The target was the addiction module antidote protein of the HigA family from an Acidobacteriota bacterium.

Target sequence: MARLKPIHPGEILREEFMVPLHLNANKLALALHVPAPSIYEIVKEERGISAEMALRLGYVFGTTPDFWLNLQSEFDLRVVRNQKEAKVKNQVRPLEVHG

Starting nanobody, numbered sequentially along the chain: QVQLVESGGGLVQAGGSLRLSCAVSGRTFNTVAMGWFRQAPGKEREFVATIFSKTGYLLYADSVKGRFTISRDTAKNMVFLQMNSLKIEDTALYYCAVKRFGPEPGEELIRLQDYWGQGTQVTVSS

A model of the two together, with the target as the first chain:
């Protein structure tokens, strides 16, 4: 199976939410009551989605906060797998507990 | 408004395959994602797979990665779930779901809403 590029939550926010609703970062930041740079950095895929941001996005868009947090977690894990999984598998073994 | 009809469920032996289909009709503009969820008796409904509308990005639950493949036919408004290497633990009622934006008739605010089908039963026997 071919490896897929990890998709940043900012791409989902930008392409699936903001573009179809004709929202720019400034308008979204006003609706979220956050500084515009916070949104700008997320949609540029330079900043992840924090728990507080996930909560705010949930209220604005009618999602659960978990929707955003799960996207962030999946991204982080895919990045780590792509970069380090082989090394981790060679270094780490299941814990053995003497019974 | 949005109507979802699942098909393709049935009884299959462990190790076998099934392909689920979901026909989506009605108001489908502003769709964010389409996907599949499942619910085993006595358990909460759980996520299986999603495809995002604009990016085509795919998400899978860890329990089905490498065995299930979600796909779509945009021209026919259909989404599919190819299920291979089925396990007894995959037995569940499988729901198609669509997540879209819209004010519904009578609503003033734009909201993300989930729409569900009635489900199709998948039973995996040993």
């Amino acid at each position: 199976m071919a490896r897929l590029k990890p998709i940043h939550p900012g791409e989902i926010l930008r392409e699936e939410f903001m573009v179809p609703l004709h929202l720019n970062a400034n308008k979204l930041a006003l609706a979220l009551h956050v500084p515009a740079p916070s949104i700008y950095e997320i949609v540029k895929e330079e900043r992840g989605i924090s728990a507080e941001m996930a909560l705010r996005l949930g209220y604005v868009f009618g999602t659960t906060p978990d929707f955003w947090l799960n996207l962030q977690s999946e991204f982080d894990l895919r990045v780590v797998r792509n970069q380090k999984e082989a090394k981790v598998k060679n270094q780490v073994r299941p814990l053995e507990v003497h019974g | 408004q949005v109507q979802l009809v699942e098909s393709g469920g049935g009884l299959v032996q462990a190790g076998g395959s099934l392909r689920l289909s979901c026909a989506v009709s009605g108001r489908t503009f502003n769709t964010v994602a389409m996907g599949w969820f499942r619910q085993a008796p006595g358990k909460e409904r759980e996520f299986v797979a999603t495809i995002f509308s604009k990016t085509g990005y795919l998400l899978y639950a860890d329990s089905v990665k490498g065995r299930f493949t979600i796909s779509r036919d945009t021209a026919k408004n259909m989404v599919f779930l190819q299920m291979n290497s089925l396990k007894i633990e995959d037995t569940a009622l499988y729901y198609c779901a669509v997540k879209r934006f819209g004010p519904e008739p009578g609503e003033e605010l734009i909201r993300l809403q989930d729409y569900w089908g009635q489900g199709t039963q998948v039973t995996v026997s040993s």

All structures and binding outcomes described here came from computation, and none was measured in an experiment.

Step 1 made the swap L59→H in the binder's CDR2, and the modelled interaction became weaker. L59 had packed against target E74. The variant could not be placed on the target with confidence, so the contacts of histidine were unknown, but a polar ring may have suited this spot less well than an aliphatic side chain. The starting design remained the current lead.

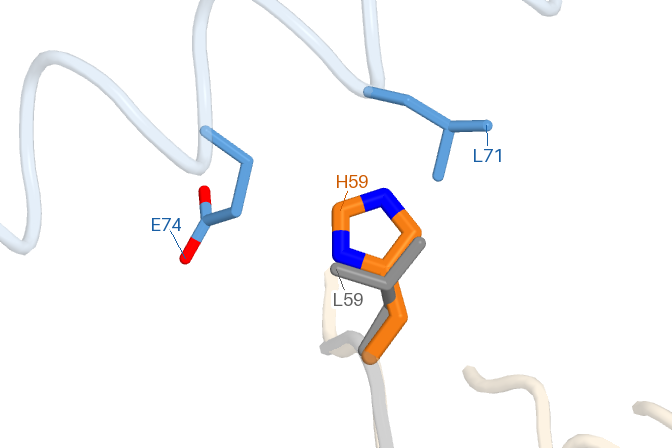
Binder L59→H is overlaid on the earlier pose near target L71 and E74, with the old side chain in gray, the new one in orange and target residues in blue. Here and below, any dashes link polar atoms that lie close in one sampled model; the text goes by what most predictions agree on, which may be fewer bonds.

Step 2 combined F52→P and Y57→F in CDR2, giving a design that was far inferior by the score. F52 had rested on target I12, E16, F67 and L71, while Y57 had packed on target I7 and hydrogen-bonded to R78. Proline removes a large ring and constrains the backbone, and phenylalanine lacks the tyrosine hydroxyl. No reliable pose emerged, and the two effects could not be separated.

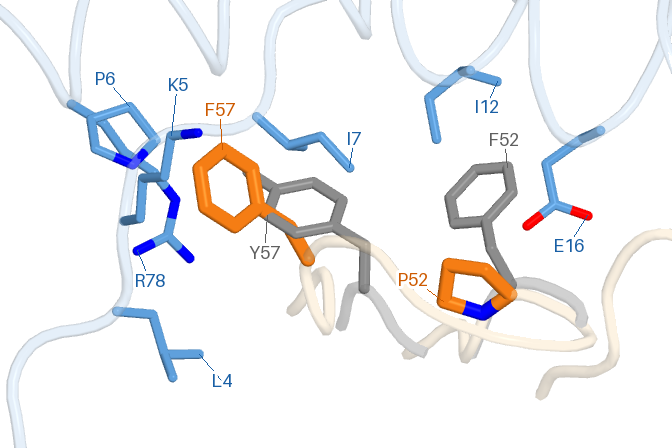
F52→P and Y57→F are overlaid on the earlier pose, with target residues including I7, I12, E16 and R78.

In step 3, L59→D weakened the modelled interaction. The variant's placement was uncertain, but aspartate would have put a negative charge where leucine had touched target E74, making repulsion plausible. Together with the histidine result, this suggested a preference for a nonpolar side chain here.

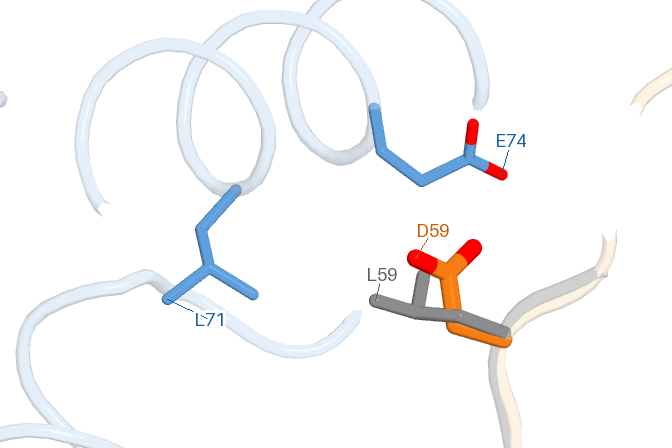
L59→D is overlaid on the earlier pose beside target L71 and E74.

The CDR2 swap T55→H, in step 4, was inferior by the score. T55 had packed on target E11 and E15 and made two hydrogen bonds to E16, one through its backbone. Histidine can also form hydrogen bonds, but its ring is larger and holds its polar atoms farther out, so it probably could not reproduce this close fit. The model offered no dependable pose to confirm that.

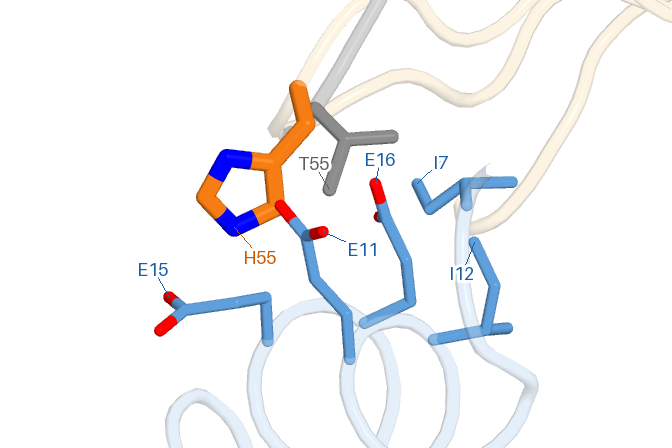
T55→H is overlaid on the earlier pose near target E11, E15 and E16.

Step 5 tested F52→I, and the modelled interaction became much weaker, with no trustworthy placement of the binder. Isoleucine is hydrophobic too, but it is smaller than phenylalanine and branches near the backbone. The result suggested that a broad, flat ring was needed to span target I12, E16, F67 and L71. It also showed that losing F52 could be costly without any second swap.

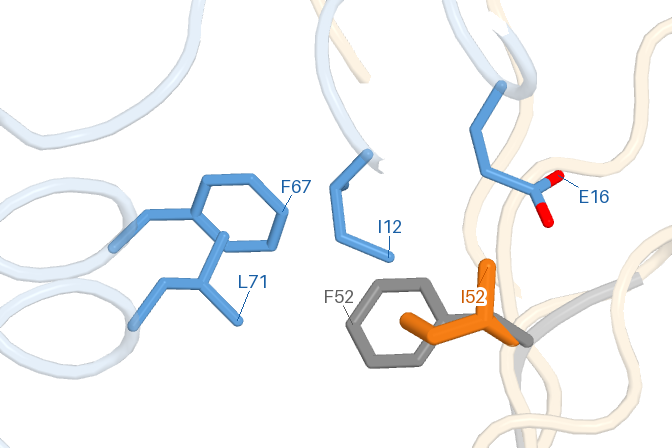
F52→I is overlaid on the earlier pose among target I12, E16, F67 and L71.

Step 6 paired S53→H with Y57→S in CDR2, and the pair proved inferior by the score. S53 had only grazed target E16, whereas Y57 had reached target I7 and R78. Histidine added bulk at the first position, and serine removed most of the nonpolar surface at the second. Either could have been responsible, and the predicted complex was too uncertain to interpret.

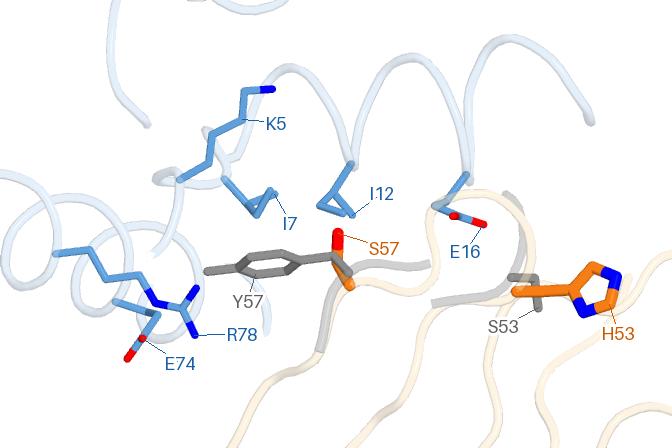
S53→H and Y57→S are shown with target residues including I7, I12, E16 and R78.

With F101→K in CDR3, step 7 gave a weaker modelled interaction. F101 had lain against a hydrophobic patch formed by target F17, L21 and F61. Although the variant had no well-defined pose, a flexible, charged lysine was likely a poor substitute for an aromatic ring on a surface with little to compensate for burying a charge.

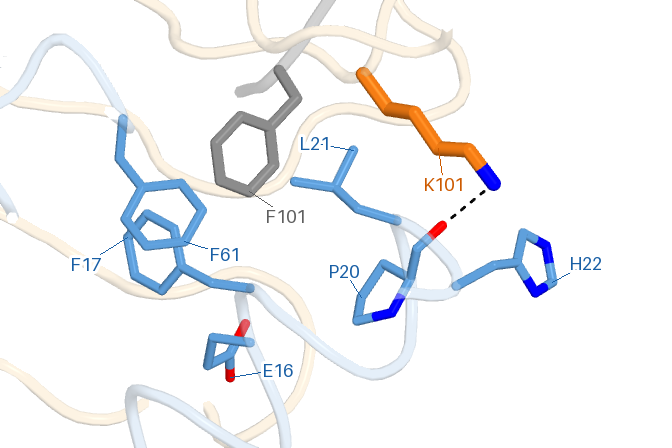
F101→K is shown with target residues including F17, P20, L21 and F61.

Step 8 introduced Y57→D alone, which was far inferior by the score and left the binding geometry unresolved. Tyrosine had hydrogen-bonded to target R78, so an acid might have seemed a reasonable partner. Aspartate is much shorter, however, and offers little surface for packing on target I7. Lost nonpolar contact and a new charge in the vicinity of target E11 were both possible causes.

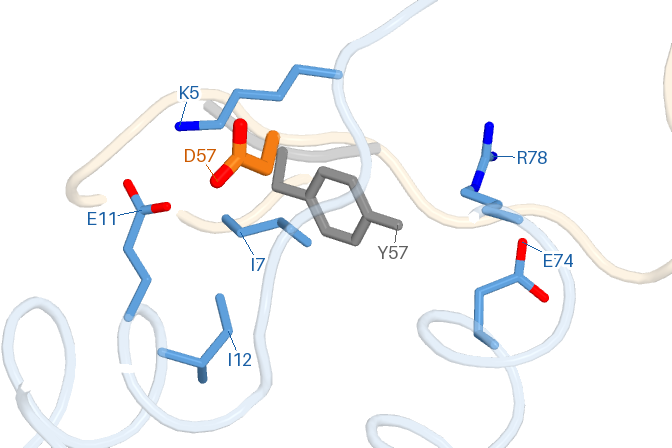
Y57→D is overlaid on the earlier pose, with target residues including I7, E11, I12 and R78.

The modelled interaction weakened in step 9, which made the CDR2 swap K54→Y. K54 had packed on target E15 and E16, with a backbone hydrogen bond to E16. Tyrosine could not be positioned reliably. It removed a positive charge beside two glutamates and replaced a flexible chain with a rigid ring, and either change may have mattered.

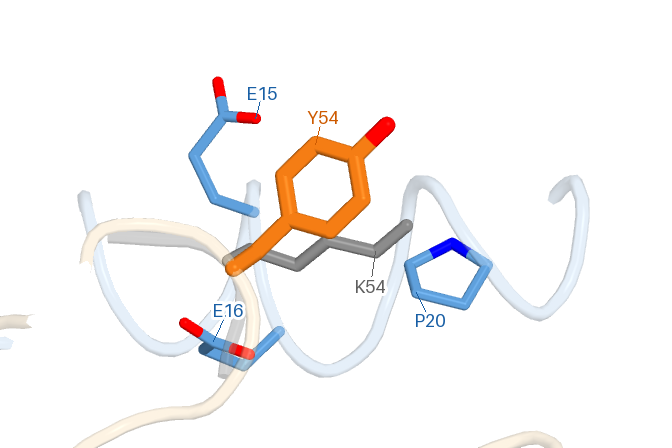
K54→Y is overlaid on the earlier pose near target E15, E16 and P20.

Step 10 tried T55→I, and the variant was inferior by the score. Isoleucine retains the branching of threonine but is larger and has no hydroxyl, so its side chain could not hydrogen-bond to target E16. The pose was again doubtful. Taken with the histidine result, this pointed to a need for both small size and polarity among the target's glutamates.

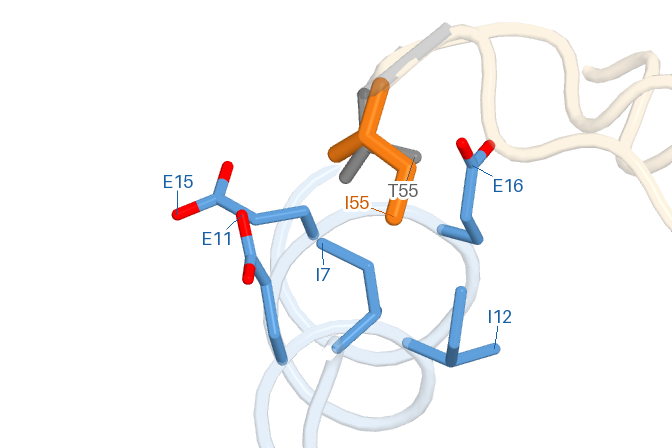
T55→I is shown with target residues including E11, E15 and E16.

In step 11, the CDR3 swap I110→M made the modelled interaction weaker. I110 had only brushed target L21, and no credible pose was obtained with methionine. So slight a contact did not explain the loss, although the branched isoleucine may have helped to hold the loop in shape.

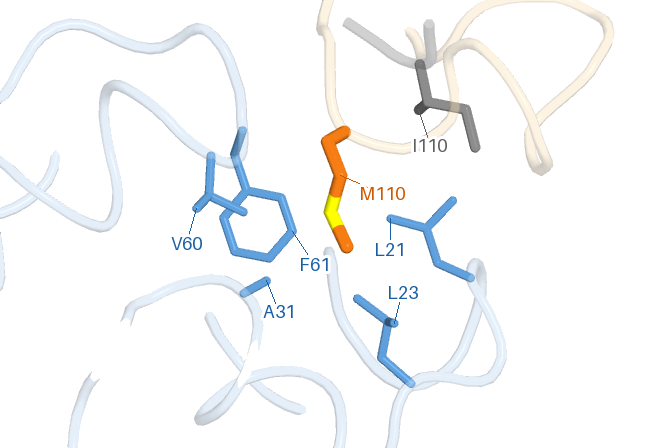
I110→M is shown with target residues including L21, V60 and F61.

T55→P, in step 12, left the design far inferior by the score. Like isoleucine, proline has no hydroxyl to offer target E16. It also lacks the backbone NH that can donate a hydrogen bond, and it restricts the shape of the loop. Those additional costs could account for the larger drop, but the variant's contacts could not be established. The starting design was still the current lead.

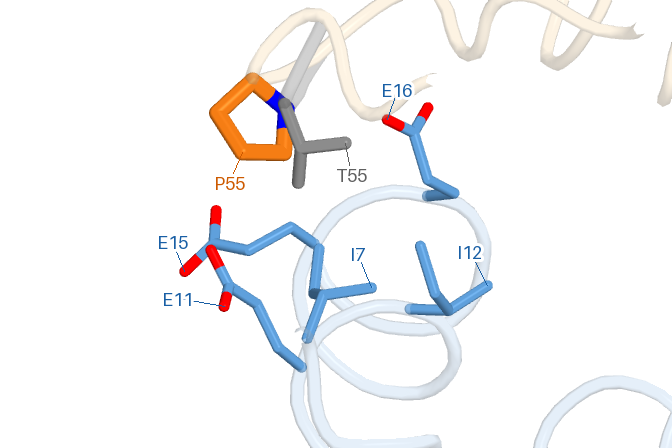
T55→P is overlaid on the earlier pose near target E11, E15 and E16.

Step 13 made the CDR3 swap E104→V, and the modelled interaction became stronger. Neither glutamate nor valine kept a consistent contact with the target, so the contacts did not explain the gain. An effect on loop conformation, or one fewer negative charge approaching an acidic site, was conceivable. The variant became the current lead.

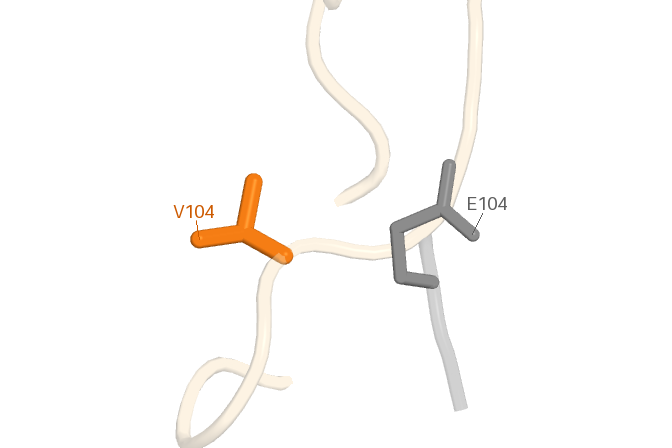
E104→V is shown with the old binder overlaid on the new pose and no target residue close enough to be drawn.

Step 14 added L112→V in CDR3, which was superior to the current lead by the score. Leucine had packed on target F17 and made a backbone-to-backbone hydrogen bond with F61. Valine kept that bond and packed on target F61 and T63 in place of F17. The shorter side chain may have let this stretch of CDR3 settle more closely against the target. The current lead now carried V104 and V112.

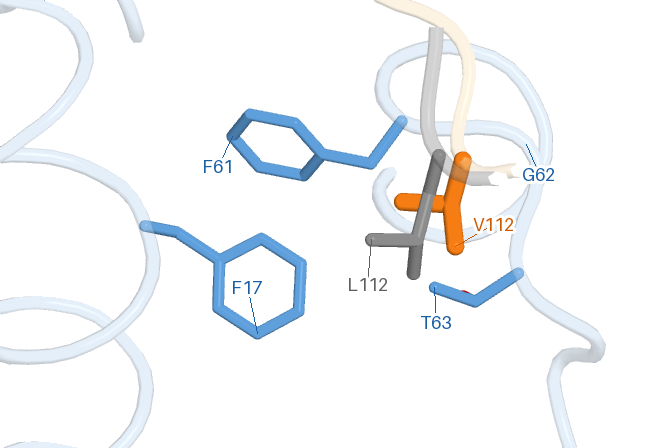
L112→V is shown with target F17, F61, G62 and T63.

In step 15, K54→R and Y57→I were made together in CDR2, and the modelled interaction strengthened. K54 had packed on target E15 and E16. Arginine kept the packing and backbone hydrogen bond with E16, added a hydrogen bond to the backbone of E15 and reached target P20. Y57, which in the current lead had packed on target I7 and I12, gave way to an isoleucine resting on I7 and E11. Binder F101 also gained contact with target P20.

The longer reach of arginine and its additional hydrogen-bond donors offered one explanation, but neither swap was tested alone, so the gain belonged to the pair. Position 57 evidently did not require an aromatic ring or a hydroxyl in this setting. Both swaps were carried into the current lead.

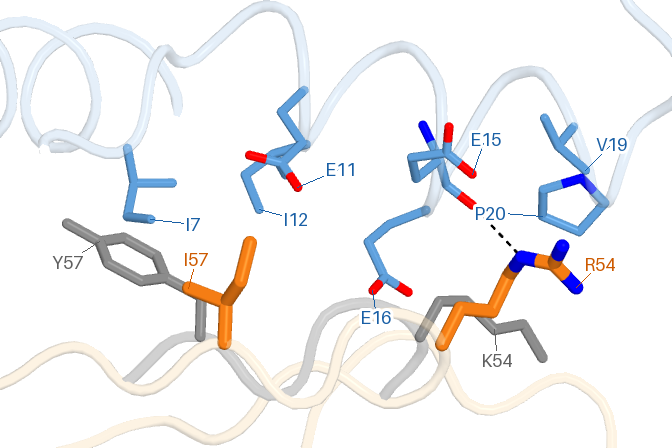
K54→R and Y57→I are shown with target residues including I7, E11, E15, E16 and P20.

Step 16 tested R54→F, and the modelled interaction became much weaker. Phenylalanine retained the backbone hydrogen bond to target E16 and the packing on E16 and P20, but lost the bond to the E15 backbone. Three contacts elsewhere also disappeared: binder F52 with target L71, binder F101 with target P20, and binder R111 with target F61. The ring therefore seemed to disturb the seating of both CDR2 and CDR3, and it was not kept.

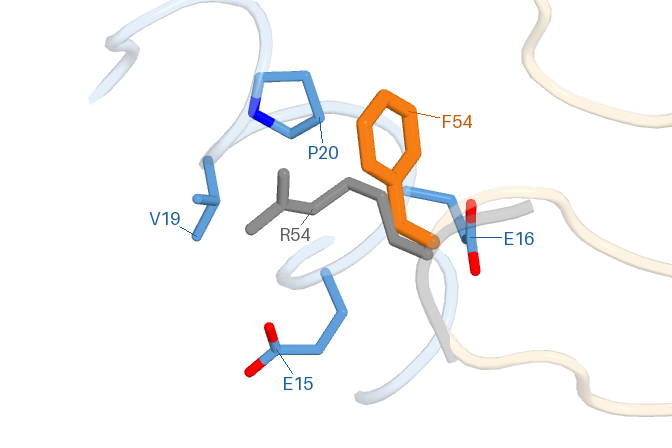
R54→F is shown with target E15, E16, V19 and P20.

The swap in step 17, V112→D, was far inferior by the score. In the current lead, valine packed on target G62 and T63 and made the backbone-to-backbone bond with F61. Aspartate kept the packing, but its backbone bond went to G62 instead. The neighboring binder residue R111 lost both its hydrogen bond to the backbone of target Y59 and its packing on F61. A charge at this largely nonpolar edge apparently shifted the loop, and valine was retained.

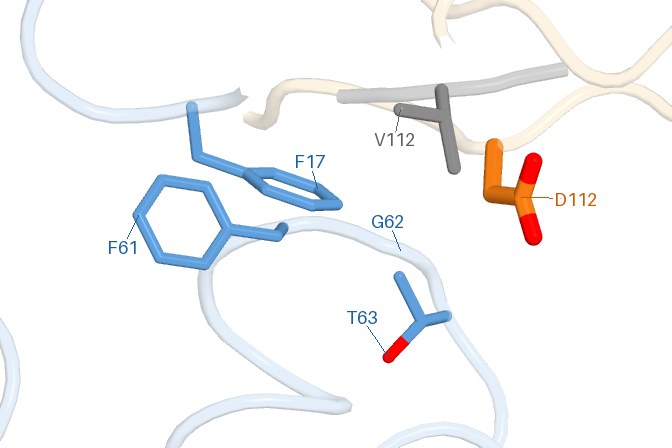
V112→D is shown with target F17, F61, G62 and T63.

Step 18 tried R54→I, which weakened the modelled interaction. Like phenylalanine, isoleucine preserved the contacts with target E16 and P20 but lost the hydrogen bond to the E15 backbone. Binder V112 gained packing on target F61, while binder F101 lost target P20. With tyrosine, phenylalanine and isoleucine all falling short of the basic residue they replaced, a long, positively charged side chain appeared to suit position 54 best.

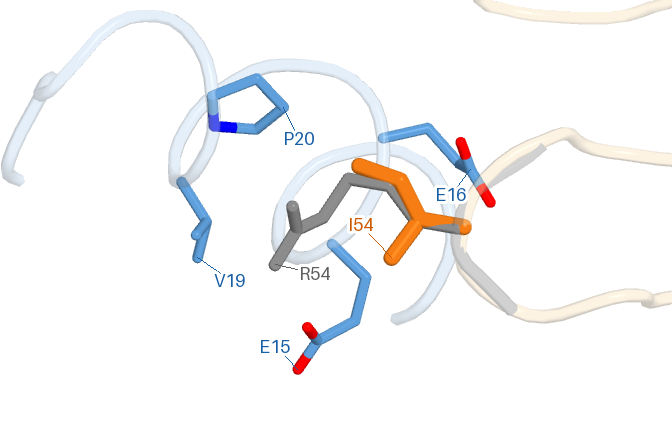
R54→I is shown with target E15, E16, V19 and P20.

The best design overall was the one from step 15, carrying K54→R, Y57→I, E104→V and L112→V. It was far superior to the starting nanobody by the score, and its interface was predicted with confidence.

Final sequence: QVQLVESGGGLVQAGGSLRLSCAVSGRTFNTVAMGWFRQAPGKEREFVATIFSRTGILLYADSVKGRFTISRDTAKNMVFLQMNSLKIEDTALYYCAVKRFGPVPGEELIRVQDYWGQGTQVTVSS

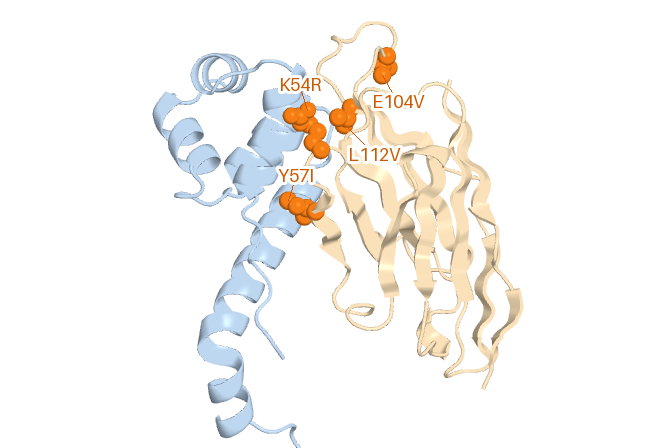
The whole final complex is shown with the target in pale blue, the binder in pale orange and the side chains that differ from the start as orange spheres.

For this target, the predictions favored two aromatic anchors on the binder: F52 against target I12, E16, F67 and L71, and F101 against target F17, P20 and L21. Binder V32, K99 and I110 supported them by packing on target F17, F67 and L21, respectively. At the acidic surface around target E15 and E16, the preferred binder residues were a long, basic hydrogen-bond donor at 54 and a small, hydroxyl-bearing threonine at 55. Position 57 accommodated a hydrophobic side chain against target I7.

In CDR3, the predictions favored a compact, nonpolar valine at 112, with its backbone bonded to target F61 and the adjacent R111 bonded to the backbone of target Y59. Valine was also preferred to glutamate at 104, away from the interface. Framework K65 formed a salt bridge with target E74, though it also lay near the like charge of target R78, as binder D62 did near target E74. Neither framework position was varied.

The predictions argued against replacing either aromatic anchor with a smaller or charged residue, putting uncharged rings or isoleucine at 54, or exchanging T55 for a bulkier residue or proline. They also disfavored histidine at 59, methionine at 110, and aspartate at 57, 59 or 112.